# Reading a minibinder interface, variant by variant

## The starting design and how it sits

Our target is a bacterial AtuA-like ferredoxin-fold domain-containing protein, and our binder is a 94-residue minibinder. All the structures and binding effects here are computed, and none is measured.

Target sequence: MKLREIAHSRTGDKGNTSNISLIAYRAEDYEVLKEKITAEKVKSWFADIVTGDVVRYELPSIGALNFVMYGALGGGVTRSLALDMHGKGLSSAILDIDI

Starting design: DEEEELEAELAENPPSNDGDGNVKRLIWLEVDGEPVFFALNALGNVYVYTPNGAFRISKGELHLLRRLYRIYESRLSPEEVRRFLEFIEEVAAQ

The predicted pose of the binder on its target:
């Protein structure tokens, strides 16, 4: 099952730091996100472009997790080509995770 | 100081678990190296997540959000200031 089936996402950045919010569609889906989608899983998923730490924040009142990714712009051109092929960005790419 | 006074006032309005809010807008700011999240839900409520705690700013309490802006303003980049002001405008339109 793909993560996009239970959540939607948004992204933002500041300098070499990027963040992705995963926002569950339903309350029971938020519990699945919290159980399954760890900072280490996200760091592995973006291993080619994240050079620093990934820190997960819980936003339970809105059913969301946020992942702050340090050093996410390392290798800029290569990261752009790898992630933005056919118009995909970080927020779209994270939704391809299998759960 | 002013930040401590506002935090004490915000602590009187903890997040509620009302469960019915689709997120309309979520922004991320970096204040002194720490993330602060602001989320506007479909009911017009704002949830603020800081390293020191989580708070709810209800519809009609926009002055609290504007006070946070004034406190954070000098510690934000120009892009973050614009982002926060745009968020406040959206909340005010609720």
């Amino acid at each position: 099952m793909k993560l996009r089936e239970i959540a939607h996402s948004r992204t933002g950045d500041k300098g070499n730091t990027s963040n992705i919010s995963l926002i569950a569609y339903r309350a029971e889906d938020y519990e699945v996100l919290k159980e399954k989608i760890t900072a280490e899983k996200v760091k592995s998923w973006f291993a080619d472009i994240v050079t620093g730490d990934v820190v997960r924040y819980e936003l339970p009142s809105i059913g969301a997790l946020n992942f702050v990714m340090y050093g996410a712009l390392g290798g800029g051109v290569t990261r752009s080509l790898a992630l933005d092929m056919h118009g995909k960005g970080l927020s779209s790419a994270i939704l391809d995770i299998d759960i | 100081d002013e930040e401590e006074e506002l935090e004490a006032e915000l602590a009187e309005n903890p997040p509620s678990n009302d469960g019915d809010g689709n997120v309309k807008r979520l922004i991320w700011l970096e204040v002194d190296g720490e993330p602060v999240f602001f989320a506007l839900n479909a009911l017009g409520n704002v949830y603020v997540y800081t390293p020191n705690g989580a708070f709810r700013i209800s519809k009609g309490e926009l002055h609290l959000l504007r006070r946070l802006y004034r406190i954070y303003e000098s510690r934000l980049s120009p892009e973050e200031v614009r982002r926060f002001l745009e968020f406040i405008e959206e909340v005010a339109a609720q």

On the binder's first strand, W28 lies against target D13, K14, T17, N19 and V68. Binder E30, on the same strand, and E80, on the third helix, form salt bridges with target K14.

On the second strand, binder P35 meets target Y57, while binder F37 covers target Y57, L59 and N66. Binder V23, A39 and Y47 gather around the target loop residue I62. Nearby, binder Y49 rests on target L59 and P60 and hydrogen-bonds to the backbone of target S61.

Every replacement below is made in the binder, starting from the best design so far and judged against it. Only improvements are carried forward.

## The binder's strands

Problem: True or false: is A39L predicted to cost the binder some of its binding?

Solution: True, predicted binding falls. The small A39 on the second strand touches target I62, whereas the leucine variant cannot be placed reliably. There may be too little room for a larger side chain.

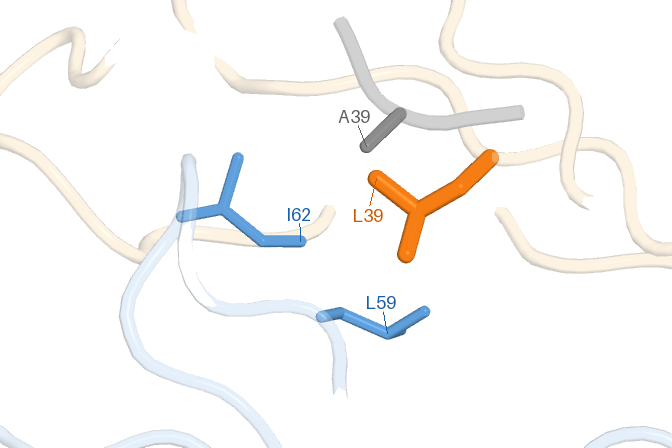
A39L beside target L59 and I62, with the old side chain gray, the new one orange and target residues blue. These views use one predicted model apiece and draw its polar contacts as dashes; the text counts only contacts that most of the models share.

Problem: Is E30P expected to enhance or reduce affinity?

Solution: It is expected to reduce it. Binder E30 pairs with target K14, and with proline the complex becomes uncertain. Proline lacks both the charge and a backbone NH, so it may remove the salt bridge and disturb the strand.

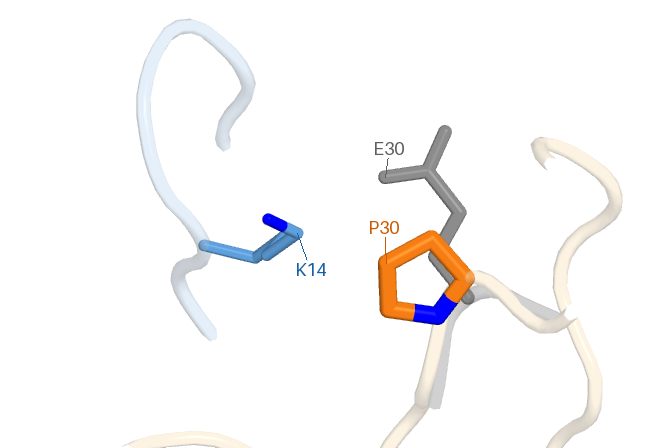
E30P beside target K14.

Problem: Is the binder predicted to bind better with L26M?

Solution: No, about the same, so leucine stays. L26, on the first strand, only grazes target R10, S21, L59 and I62, and may have little to lose. The methionine variant's placement is uncertain, however, so contacts cannot explain the tie.

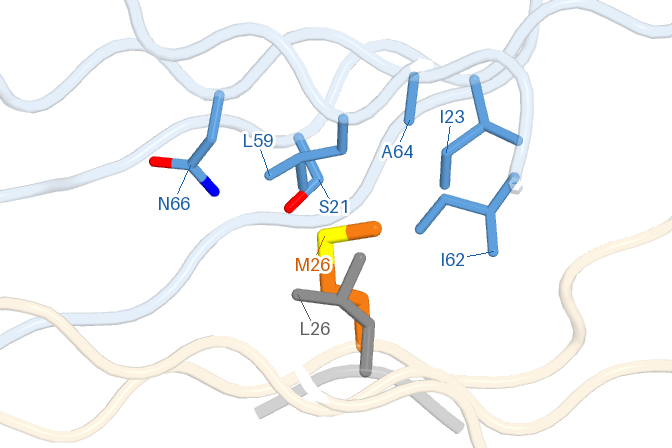
L26M among target S21, I23, L59 and I62.

Problem: For predicted binding, is F37W a gain, a loss or neutral?

Solution: A loss. Binder F37 sits against target Y57, L59 and N66, but tryptophan yields no dependable arrangement. Its larger ring system may fit this surface poorly.

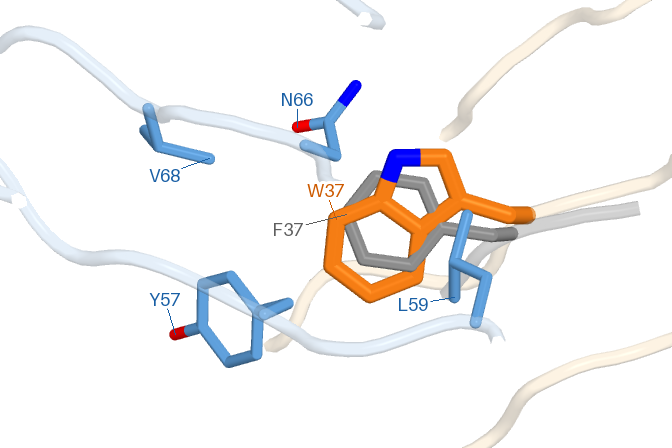
F37W facing target Y57, L59, N66 and V68.

Problem: True or false: would L26I weaken binding in the model?

Solution: False; predicted binding is retained. Isoleucine turns leucine's glancing touches into packing against target I23 and I62. Elsewhere, binder R83 gains a hydrogen bond to the backbone of target D13, while binder E79 brings a like charge near that aspartate. These effects may cancel, and leucine stays.

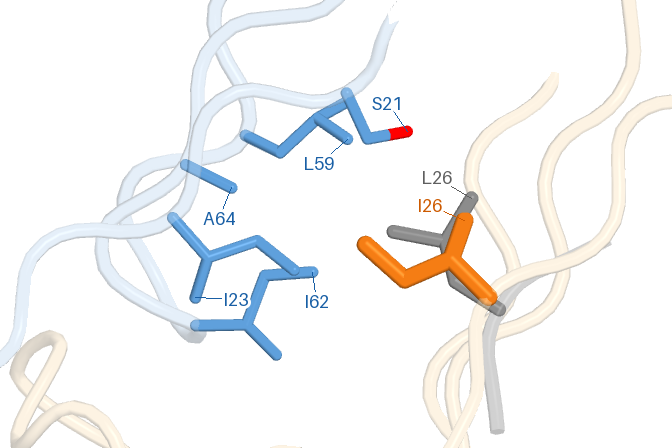
L26I among target S21, I23, L59 and I62.

Problem: Should we expect Y47H to raise or lower affinity?

Solution: We expect it to raise affinity, and H47 is carried forward. On the third strand, histidine keeps tyrosine's packing against target S61 and I62 and adds a hydrogen bond to S61. The smaller ring plausibly puts a polar nitrogen within reach of the serine. Binder P15 also gains contact with target S61, and binder R83 hydrogen-bonds to the backbone of target D13.

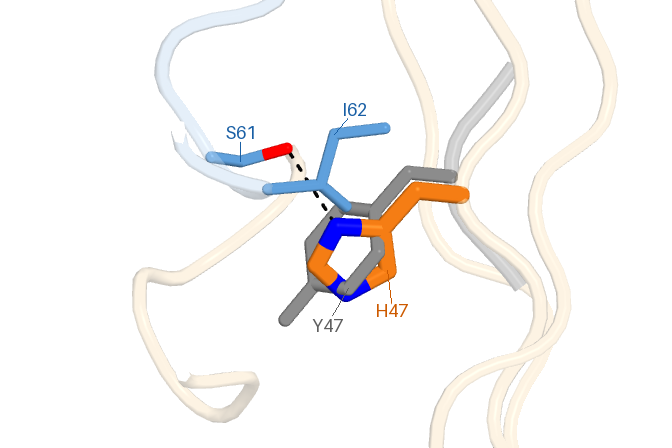
Y47H beside target S61 and I62.

Problem: Does W28H improve predicted binding?

Solution: No, it is far worse. Binder W28 spans target D13, K14, T17, N19 and V68, and no convincing complex emerges with histidine. The small polar ring probably cannot cover so broad a patch.

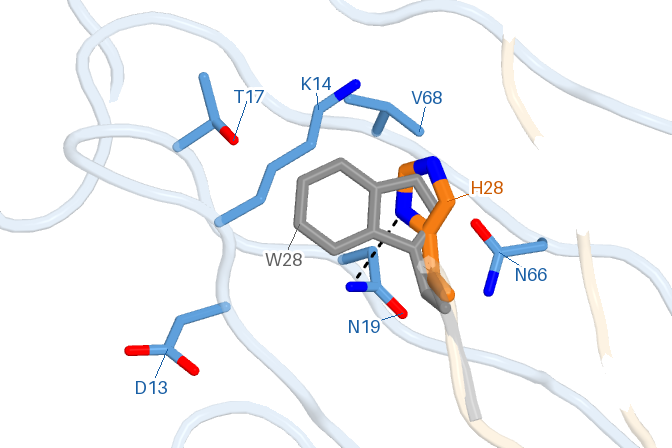
W28H facing target D13, K14, T17, N19 and V68.

Problem: With binder H47 in place, how would you label E30P: gain, loss or neutral?

Solution: A large predicted loss. Again the glutamate that pairs with target K14 is removed, and again the binder's position is unresolved. The improvement on the third strand apparently cannot make up for proline in the first.

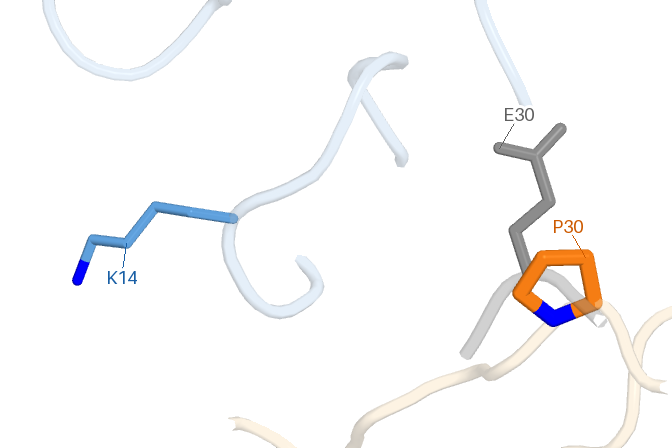
E30P next to target K14.

Problem: True or false: is F37L expected to give up some binding?

Solution: True, and a great deal. Without the ring against target Y57, L59 and N66, the binder has no reliable placement. Leucine is also hydrophobic, which suggests that this site needs a particular shape too.

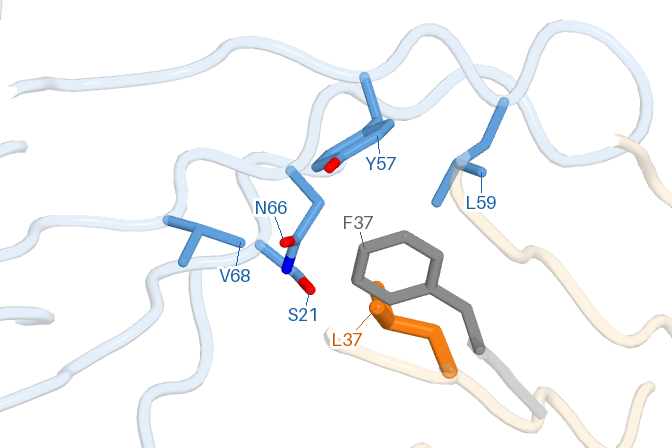
F37L among target S21, Y57, L59, N66 and V68.

Problem: Are F37V and E80A together expected to enhance or reduce affinity?

Solution: They are expected to reduce it sharply. The variant removes both the ring against target Y57, L59 and N66 and a salt bridge partner for target K14, leaving the complex uncertain. This result alone cannot divide the blame.

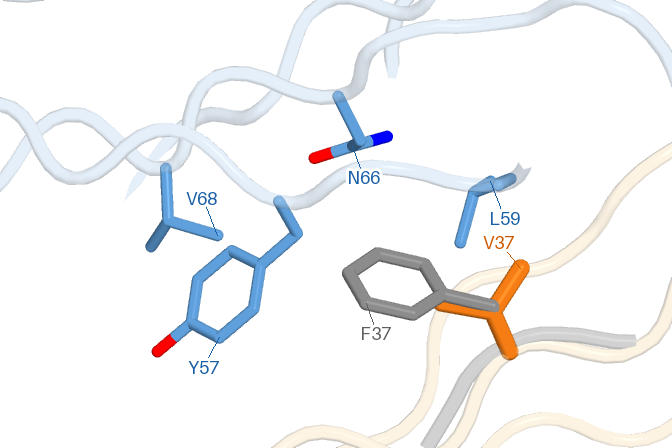
F37V near target Y57, L59, N66 and V68, with the variant laid onto the earlier design's pose.

## The loop at binder V23 and the neighboring strands

Problem: Does the modelled binder hold the target better with V23L?

Solution: No, worse. In the best design so far, V23 touches target I23 and I62, and its backbone hydrogen-bonds to target R10. Leucine keeps the packing but loses that bond, and binder W28 loses contact with target D13. The longer side chain may nudge the binder out of position.

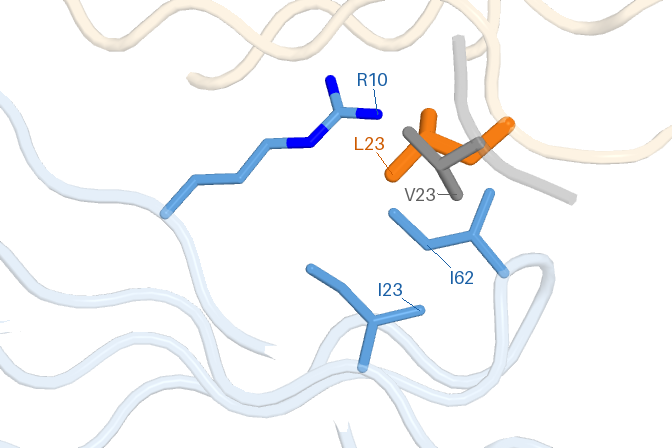
V23L beside target R10, I23 and I62.

Problem: Is the F37Y variant a gain, a loss or neutral?

Solution: A large predicted loss. Tyrosine adds only a hydroxyl to the ring facing target Y57, L59 and N66, yet no trustworthy complex results. Perhaps the hydroxyl is crowded, or buried without a partner.

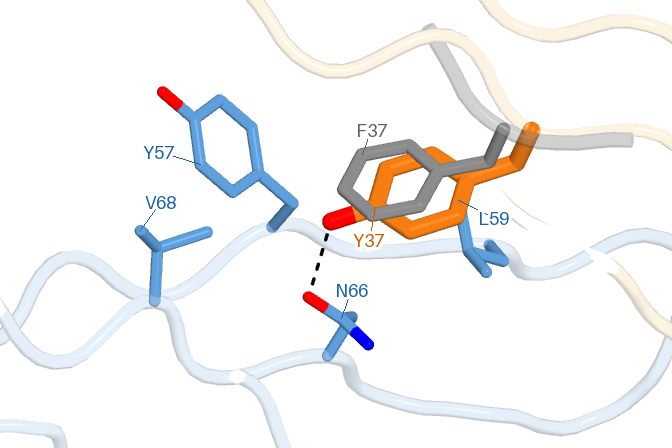
F37Y facing target Y57, L59, N66 and V68.

Problem: True or false: would F37N cost the binder some predicted affinity?

Solution: True, and the cost is heavy. The binder's placement becomes doubtful. Small, polar asparagine probably cannot supply the flat nonpolar face that phenylalanine offers target Y57, L59 and N66.

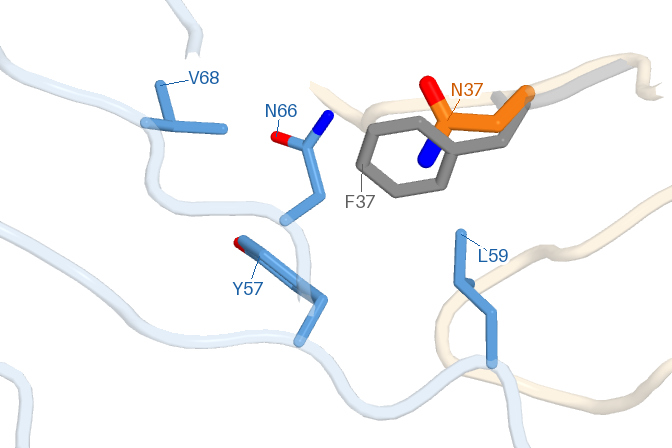
F37N near target Y57, L59, N66 and V68, with the variant laid onto the earlier design's pose.

Problem: Is F37V alone expected to strengthen or weaken binding?

Solution: It is expected to weaken it greatly. The complex is again unresolved, and valine may be too short to cover target Y57, L59 and N66. This replacement therefore does severe damage even without E80A.

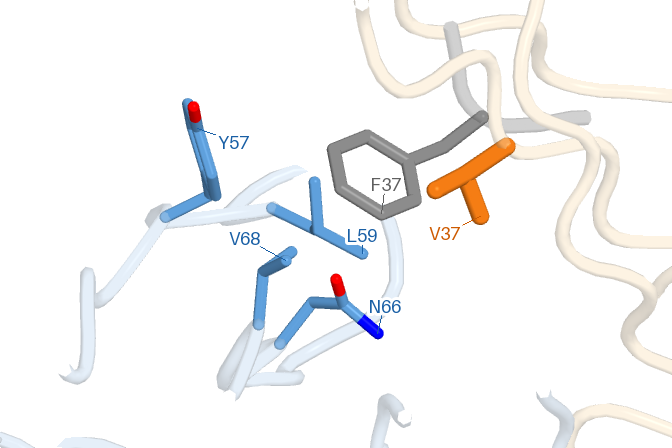
F37V facing target Y57, L59, N66 and V68.

Problem: Now that the binder carries H47, is it predicted to bind better with L26M?

Solution: No, worse. Here L26 rests against target S21, and methionine trades that contact for target I62. The trade does not clearly explain the decline, but notice that a replacement can be neutral in one design and costly in a close relative.

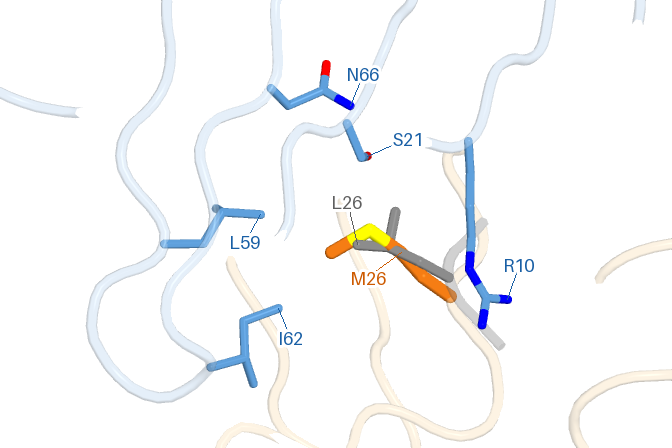
L26M among target R10, S21, L59 and I62.

## Around target K14

Problem: How would you label E30F with E80D: gain, loss or neutral?

Solution: A predicted gain, and both replacements are carried forward. Beforehand, each glutamate touches target K14 and forms a salt bridge with it. Afterward, binder F30 supplies packing and D80 a salt bridge, while binder V23 loses contact with target I23. Lysine has a hydrocarbon stem and a charged tip, so a ring and a carboxylate may suit it well. Neither replacement can take the credit alone.

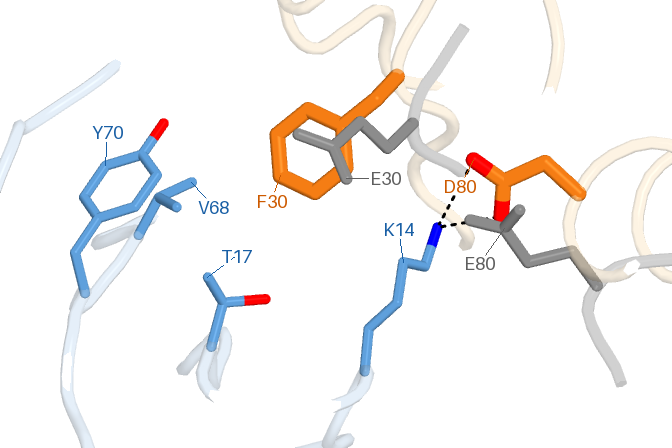
E30F and E80D near target K14, T17, V68 and Y70.

Problem: True or false: would F30L lower the computed binding?

Solution: True, by a wide margin. Binder F30 lies against target K14, whereas the leucine variant finds no dependable position. In this design, a flat ring seems to provide something that hydrophobicity alone does not.

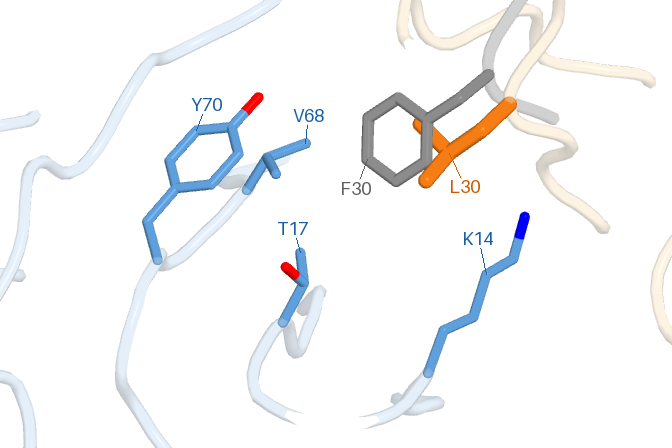
F30L near target K14, T17, V68 and Y70.

## The loop at binder positions 19 and 20

Problem: Is D20I expected to enhance or reduce affinity?

Solution: It is expected to enhance it greatly, and I20 is carried forward. Aspartate makes no lasting contact, while isoleucine reaches target R26, A27 and I62. Binder G19 also gains a backbone-to-backbone hydrogen bond with target S61, although binder R83 loses its bond to target D13. A nonpolar side chain probably settles more readily on this patch than a charged one, anchoring the loop.

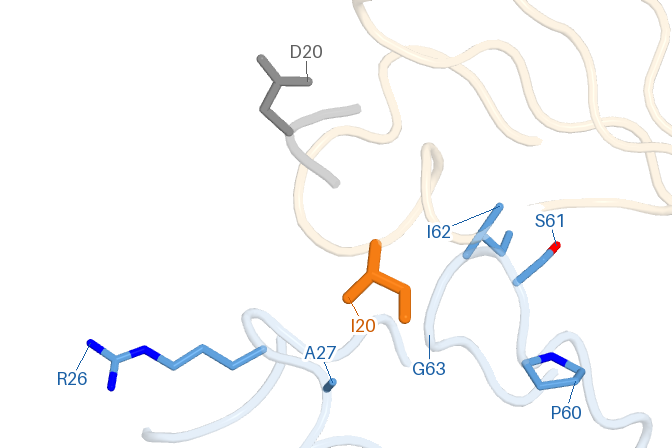
D20I near target R26, A27, S61 and I62, with the old binder laid onto the new pose.

Problem: Is binding predicted to improve with G19Y and I20Q together?

Solution: No, it is far worse. Tyrosine touches target A24, R26, A27, I62 and G63 and hydrogen-bonds to the backbone of R26, but glycine's bond to target S61 disappears. Glutamine keeps none of isoleucine's contacts, and binder W28 and F30 both lose target T17. The tyrosine may take over isoleucine's patch at the expense of the wider fit, though the two replacements cannot be judged separately.

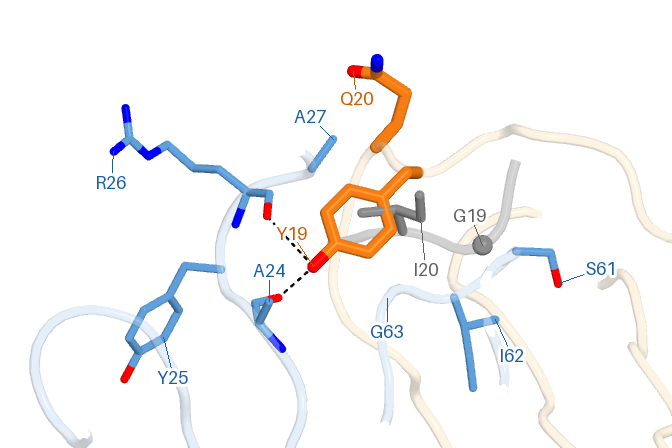
G19Y and I20Q near target A24, R26, A27, S61 and I62, with the old binder laid onto the new pose.

## The whole interface

The best design overall carries D20I, E30F, Y47H and E80D. It is predicted to bind far better than the start, and its interface is modelled with confidence.

Final design: DEEEELEAELAENPPSNDGIGNVKRLIWLFVDGEPVFFALNALGNVHVYTPNGAFRISKGELHLLRRLYRIYESRLSPEDVRRFLEFIEEVAAQ

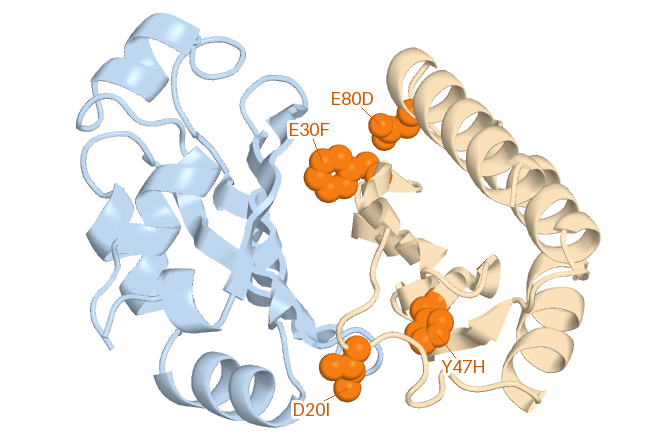
The final complex, with the target pale blue, the binder pale orange and side chains that differ from the start as orange spheres.

What, then, does this target want? On the binder's strands, the predictions favor particular aromatic shapes: tryptophan at 28 across target K14, T17, S18 and N19, and phenylalanine at 37 against target Y57, L59 and N66. Around target K14, they favor binder F30 combined with D80, which offers the lysine both packing and an opposite charge.

Around target S61 and I62, they favor hydrogen bonds alongside compact nonpolar packing. Binder H47, Y49 and the backbone of G19 bond to the serine. Binder I20, V23, L26 and A39 surround the target's isoleucine, with I20 also reaching target R26 and A27.

The predictions argue against enlarging binder V23 or A39 to leucine, shrinking W28 to histidine, placing methionine at 26, placing proline or leucine at 30, and combining G19Y with I20Q. They also favor leaving binder F37 alone, since every alternative tried, whether larger, smaller or more polar, is expected to bind less well.